# Tuning a minibinder against L-2-amino-thiazoline-4-carboxylic acid hydrolase

On one largely helical surface of bacterial L-2-amino-thiazoline-4-carboxylic acid hydrolase, aromatic and aliphatic side chains lie among glutamates and lysines. That mixture posed a chemical problem: covering nonpolar surface is usually favorable, but burying a charge without a partner is costly.

Target sequence: MISCTEFIPAYSEGFKFIENLGGRKELEKFWSELSDLYLTDSLQRLMQEKGLAGAFDYWSHSLNEEAADFTMILDEDKGEFSIDLHKCPSKGMLLELKHMTPYHSYCDHCPALYKPIAEGLGYTYTSEIDCDNASCKITIKKP

Starting 94-residue binder: MFEVFFELLVKYVVKFAGNPDGFDKVVSKAKEFLEKFQDDKGDDDAPYEMIKRLAALIAAYKEKKDDDDDDDEEEEEELLEELEEMLEEIEKKK

Co-folded model of the target and the binder:
Amino acid sequence: MISCTEFIPAYSEGFKFIENLGGRKELEKFWSELSDLYLTDSLQRLMQEKGLAGAFDYWSHSLNEEAADFTMILDEDKGEFSIDLHKCPSKGMLLELKHMTPYHSYCDHCPALYKPIAEGLGYTYTSEIDCDNASCKITIKKP
Amino acid sequence: MFEVFFELLVKYVVKFAGNPDGFDKVVSKAKEFLEKFQDDKGDDDAPYEMIKRLAALIAAYKEKKDDDDDDDEEEEEELLEELEEMLEEIEKKK
Repeated sequence: MISCTEFIPAYSEGFKFIENLGGRKELEKFWSELSDLYLTDSLQRLMQEKGLAGAFDYWSHSLNEEAADFTMILDEDKGEFSIDLHKCPSKGMLLELKHMTPYHSYCDHCPALYKPIAEGLGYTYTSEIDCDNASCKITIKKP
Repeated sequence: MFEVFFELLVKYVVKFAGNPDGFDKVVSKAKEFLEKFQDDKGDDDAPYEMIKRLAALIAAYKEKKDDDDDDDEEEEEELLEELEEMLEEIEKKK
């Protein structure tokens, strides 16, 4: 998820603005370019260097800085990494705002950002998203 | 992180404004966005306020165009120049 508490409302409003200007297709292009600009030197580099342990390092740093409520499992024997976000710090923050309506498909940015990175390195990426309750599960597996 | 996000957002607006018929569409959509944004009264935090400022800048060009009469290419070029300046300001803060 895109994070940093003070900027989360701006991300939601920005997604709305892009969709308003050019429709969902343009928002998806925006997410694709944002993924490349944002994750190439972070998540992608860590996974290139360390595989699934790189993903673990990336999200343990990111999620602990946000004081998130999560369970993270790295099972190297099965070649599987999972994150169960019990309360997403990004969407969860938007649900706490009383005077802003979150972008209606806000949680869609997560797979749009992360899935191309994982799949481009040969992993499978799946997610189970409950955006209304700000919870989700991400699973990344070796082929 | 927000600088990368906002920089990319401005580049998309510049792209939309440069398309045929894009200027009028961008202005119209910015006005629609501002109407919905104005219902948000809770927080004047600088980050999301920049999104509001971007939409307001775009919407102001429609009012200038309506008042001054024709020459759409000149108004479009002024908008694009102001958007490029905003992008340069963001890059300087890196």

All structures and binding changes described here came from a computer model's assessment of each interface, not from measurement. Each variant was built on, and compared with, the incumbent, meaning the best design so far. Residues belong to the binder unless identified as the target's.

## The second helix and target Phe17

According to the structural model, Phe33Met with Phe37Ser left binding essentially unaffected. Phe33, in the second helix, had rested against target Glu13, Lys16 and Phe17, and methionine kept only Phe17. In the following loop, Ser37 gave up the phenylalanine's contact with target Glu13. Neither ring seemed essential, but the starting design remained the incumbent.

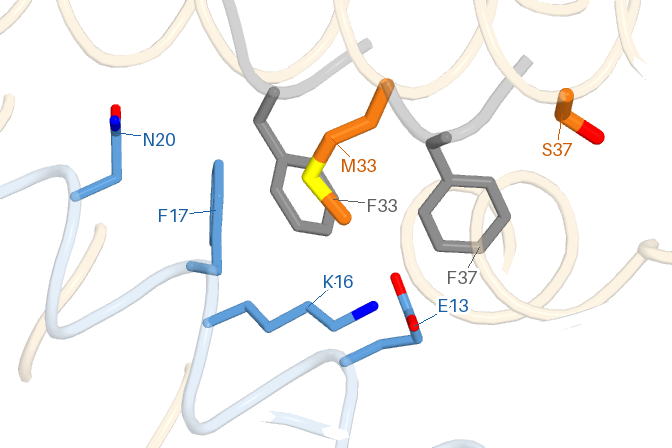
Phe33Met and Phe37Ser near target Glu13, Lys16 and Phe17, with old side chains gray, new ones orange and target residues blue. Dashes in these pictures mark polar contacts in a single prediction; the discussion ignores those that don't recur across predictions.

Per the model, Ala30Met with Phe33Met probably boosted affinity, and both replacements were carried forward. Met30 touched target Phe17, as alanine had, while Met33 reached target Glu13 and Phe17. Flexible methionines may have molded well around that ring, though neither was tested alone. Elsewhere, Lys11 gained a salt bridge to target Glu33.

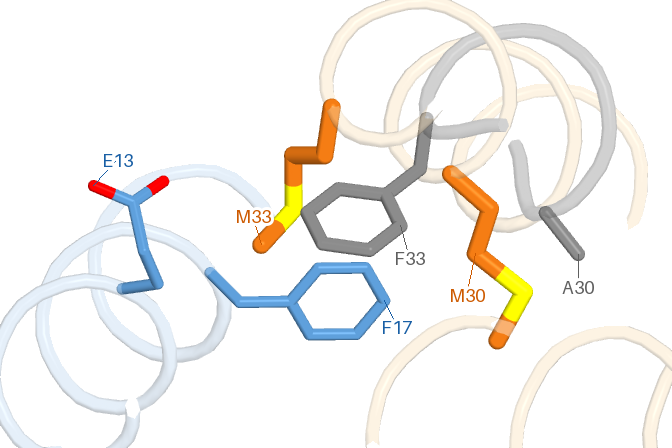
Ala30Met and Phe33Met beside target Glu13 and Phe17, with the old binder laid onto the new pose.

## The amino terminus and the loop near target His99

With Phe5Met and Leu8Ile, predicted affinity fell far below the incumbent's. In the first helix, Phe5 had sat among target residues including Tyr11, Phe15 and Phe30, with Leu8 against target Phe30, Glu33, Leu34 and Leu37. The variant could not be placed reliably. Losing the ring or moving leucine's branch nearer the backbone could each have spoiled the fit.

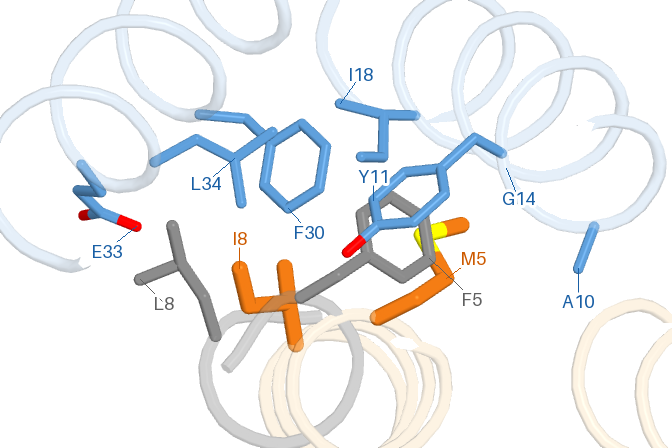
Phe5Met and Leu8Ile among target Tyr11, Phe30, Glu33 and Leu34.

The Met1Val and Phe5Leu variant underperformed the incumbent by a wide margin in modelled binding. Met1, at the chain's tip, had touched target Tyr38, and again no trustworthy pose emerged. Leucine retained hydrophobicity at position 5 but lacked a flat face for the target's aromatic rings, a plausible cause alongside the shorter Val1.

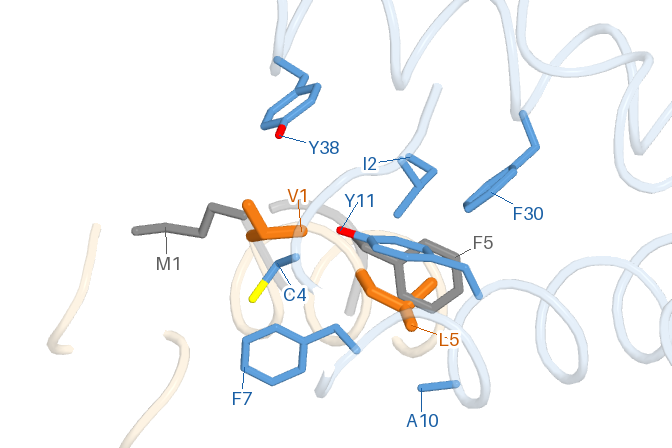
Met1Val and Phe5Leu near target Phe7, Tyr11, Phe30 and Tyr38.

Asp40Tyr was predicted to leave the binder better able to bind, and it joined the incumbent. In the loop after the second helix, aspartate had only grazed target His99, whereas tyrosine settled against it. A broad ring probably offered the histidine more surface than a small carboxylate could. Lys36 also gained a salt bridge to target Glu13.

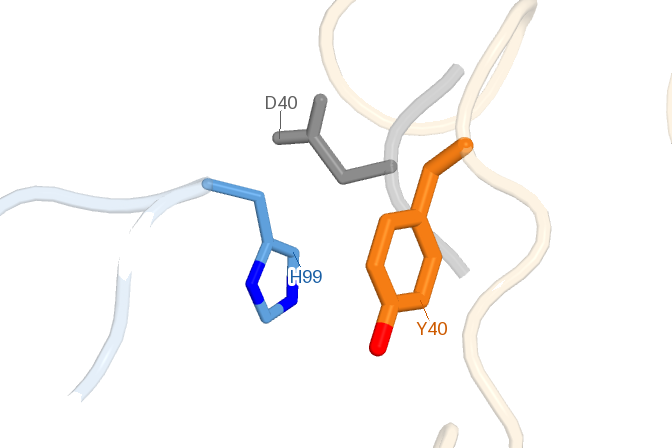
Asp40Tyr beside target His99.

According to the model, Phe2Leu with Phe5Ser decreased binding severely. Phe2 had lain against target Phe7 and Tyr11, next to the aromatic patch occupied by Phe5. Without both rings, the binder found no dependable position. Small, polar serine was presumably a poor filler for that patch, although Leu2 may have shared the blame.

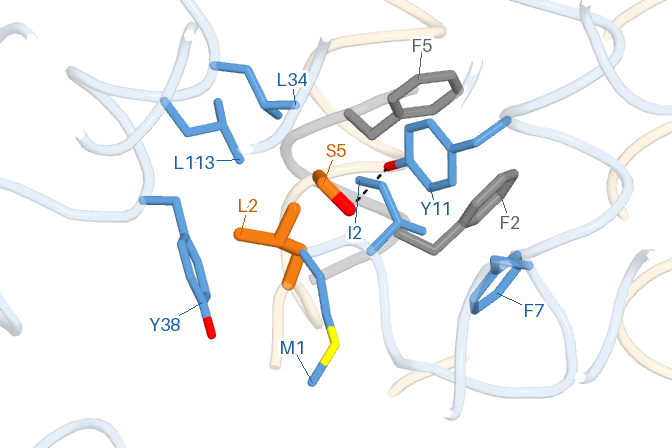
Phe2Leu and Phe5Ser near target Phe7, Tyr11, Leu34 and Tyr38.

## The first helix along target Ile18, Glu26 and Glu33

Per the model, Leu9Met with Phe16Arg probably lowered affinity sharply. Position 9 moved from target Ile18 to Phe30. Phe16 had covered target Ile18, Leu21, Gly22 and Glu26, whereas arginine retained Leu21 and formed a salt bridge with Glu26. The binder shifted, and Met30 and Met33 left target Phe17. The new charge pair apparently could not offset the disrupted packing.

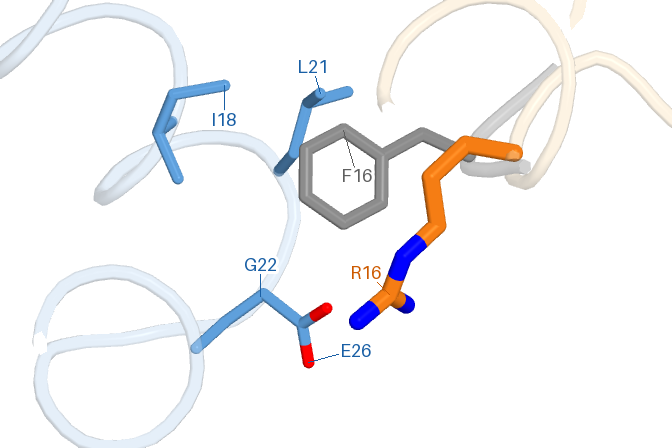
Phe16Arg near target Ile18, Leu21, Gly22 and Glu26.

For Tyr12Leu with Glu75Met, computed affinity was greatly diminished. Tyr12 had packed against target Lys29, Phe30 and Glu33, hydrogen bonding to Glu33 and to the backbone of the other two. Leucine, unable to make such bonds, lay against target Ile18 and Glu26 instead. Position 75, in the fourth helix, had no lasting target contact in either form, making Tyr12Leu the likelier cause.

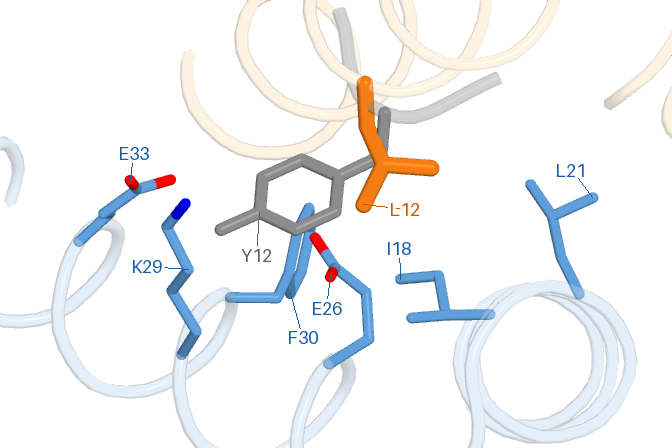
Tyr12Leu among target Ile18, Glu26, Lys29, Phe30 and Glu33.

The Leu8Lys and Leu9Phe variant fell well short of the incumbent in predicted binding. Lys8 formed a salt bridge with target Glu33, but it lost leucine's contact with target Leu34, and the bridge from Lys11 disappeared. Phe9 extended from target Ile18 to Gly14 and Phe17. Despite that wider reach, a charge in a nonpolar seat or crowding by the ring may have been costly.

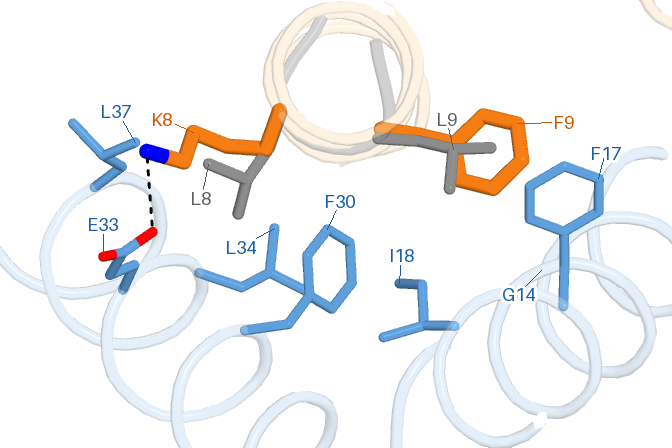
Leu8Lys and Leu9Phe near target Phe17, Ile18, Glu33, Leu34 and Leu37.

Tyr12His with Met50Arg was expected to leave the binder much less able to bind. Histidine hydrogen bonded to target Glu26 and Glu33 and still touched Phe30, but lacked tyrosine's bonds to the target backbone, perhaps because it was shorter. In the third helix, Arg50 lost the methionine's packing on target Ala10 and Glu13. Either loss could have mattered.

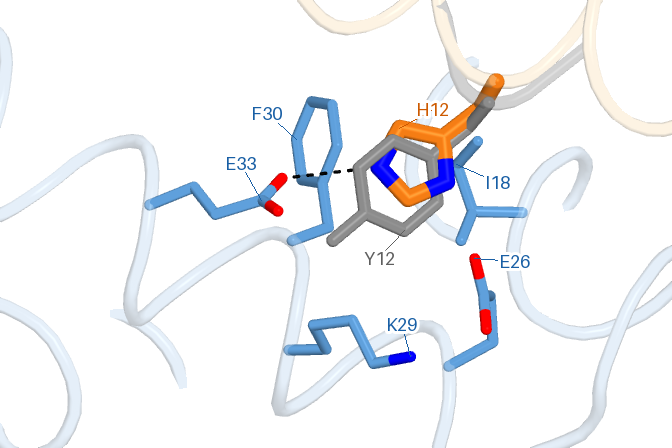
Tyr12His near target Ile18, Glu26, Phe30 and Glu33.

According to the model, Phe5Leu with Tyr12Glu drastically decreased binding. The pose became too uncertain to assign new contacts. Both aromatic side chains that had met target Phe30 were gone, and a carboxylate at position 12 might also have been repelled by target Glu26 and Glu33.

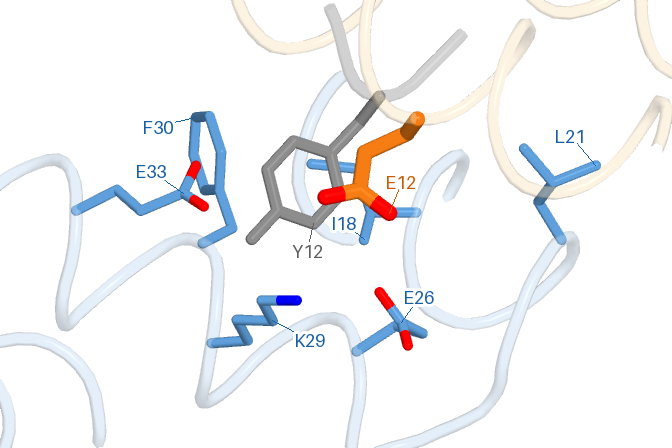
Tyr12Glu near target Glu26, Lys29, Phe30 and Glu33.

Per the model, Phe16Lys alone probably caused a large drop in affinity. Like arginine, lysine kept target Leu21 and paired with Glu26, while abandoning Ile18 and Gly22. The binder shifted again, and Lys11 lost its bridge to target Glu33. This single replacement suggested that a covering ring was worth more here than a complementary charge.

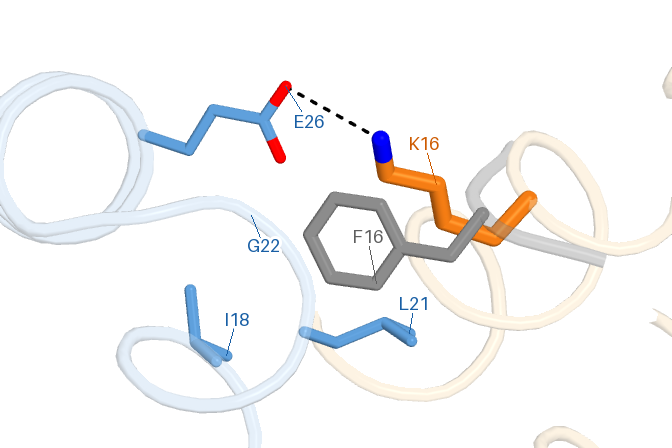
Phe16Lys near target Ile18, Leu21, Gly22 and Glu26.

## The third helix, loops and periphery

With Pro47Leu, predicted affinity was far lower than the incumbent's. In the third helix, proline had nestled against target Pro9, Ala10 and Glu13. Leucine made no persistent target contact, and nearby Met50 lost target Glu13. Proline's compact shape or its restraint on the backbone may have held this region in place.

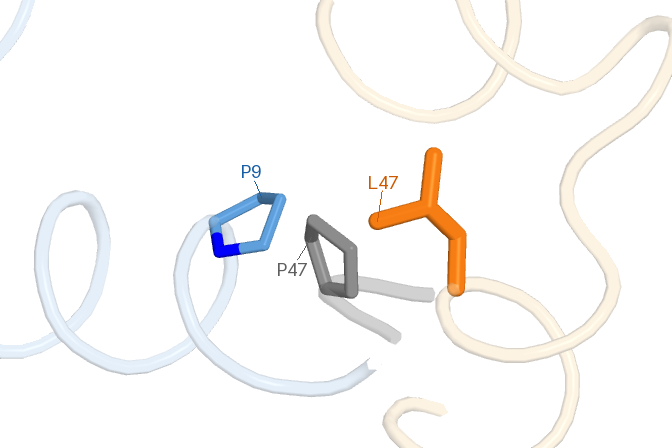
Pro47Leu near target Pro9, with the old binder laid onto the new pose.

The Asp21Pro and Asp45Gly variant outperformed the incumbent in modelled binding and took its place. Neither loop position touched the target steadily, before or after, so direct contacts did not explain the gain. The pose shifted, bringing Phe5 onto target Gly14, Leu9 onto target Phe17 and Tyr12 onto target Ile18. Altered loop geometry or reduced negative charge might have helped, but the replacements were never separated.

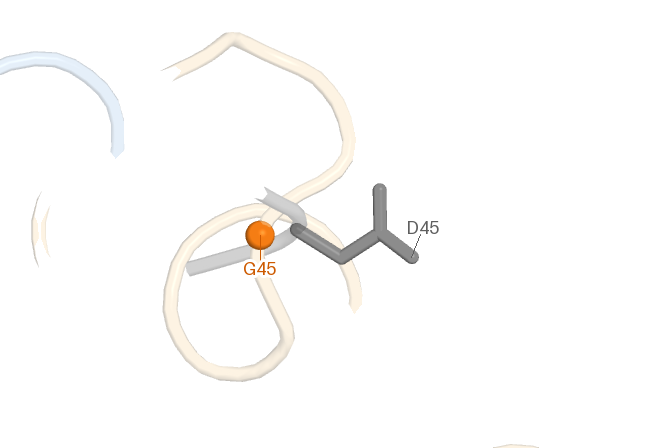
Asp45Gly, with no target residue close enough to be drawn.

Glu75Ile was predicted to leave the binder less able to bind. Neither side chain engaged the target from this fourth-helix position, although Phe5 lost target Leu34 and Asp43 lost target His99. The effect was presumably indirect, and it cautioned against assuming that Glu75Met had been harmless earlier.

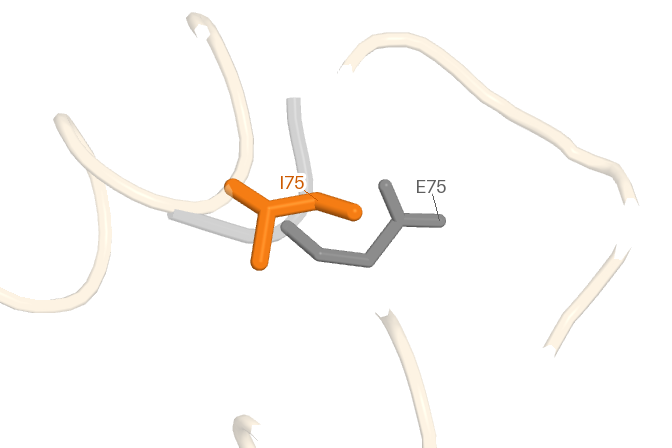
Glu75Ile, with no target residue close enough to be drawn.

According to the model, Val26Ile with Asp44Gly decreased binding. Position 26, in the second helix, stayed off the target with either side chain. In the loop, Gly44 just brushed target Glu6, where aspartate had made no steady contact, and neighboring Asp43 lost target His99. A looser loop was one possibility, but the contacts left the cause unclear.

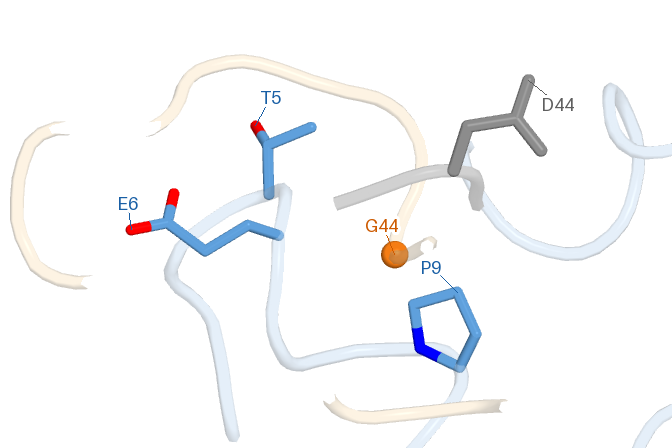
Asp44Gly near target Thr5, Glu6 and Pro9, with the old binder laid onto the new pose.

## What this target wants from a binder

The best design carried Asp21Pro, Ala30Met, Phe33Met, Asp40Tyr and Asp45Gly. Its interface was modelled with confidence, and its predicted binding far exceeded that of the starting design.

Final binder: MFEVFFELLVKYVVKFAGNPPGFDKVVSKMKEMLEKFQDYKGDDGAPYEMIKRLAALIAAYKEKKDDDDDDDEEEEEELLEELEEMLEEIEKKK

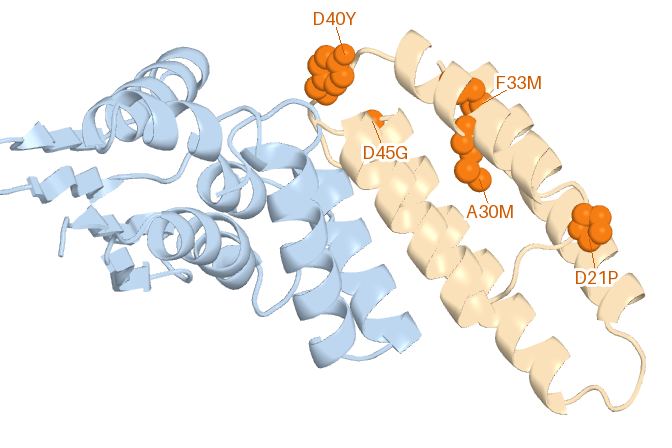
The final complex, with the target pale blue, the binder pale orange and side chains that differ from the start as orange spheres.

The predictions favored keeping the first helix's contact face intact. That meant phenylalanine at position 5 against the target's aromatic patch, leucines at 8 and 9, tyrosine at 12 to combine packing with hydrogen bonds, and phenylalanine at 16 over target Leu21 and Gly22. Only position 16 was tested alone, although every variant that altered Phe5 or Tyr12 fared far worse. Phe2 added aromatic packing, while Lys11 and Lys15 paired with target Glu33 and Glu26.

Beyond that helix, the model favored proline at 47, tyrosine at 40, and two jointly tested pairs: Met30 with Met33, and Pro21 with Gly45. Their roles depended on the pose. In the final complex, Tyr40 met target Glu6, Asp43 held target His99, and the third helix's Leu54, Ala55 and Ile58 covered target Phe17 in place of the methionines.

The predictions argued against shrinking the first helix's aromatic side chains, trading nonpolar packing for salt bridges, and assuming that positions away from the target could be changed freely.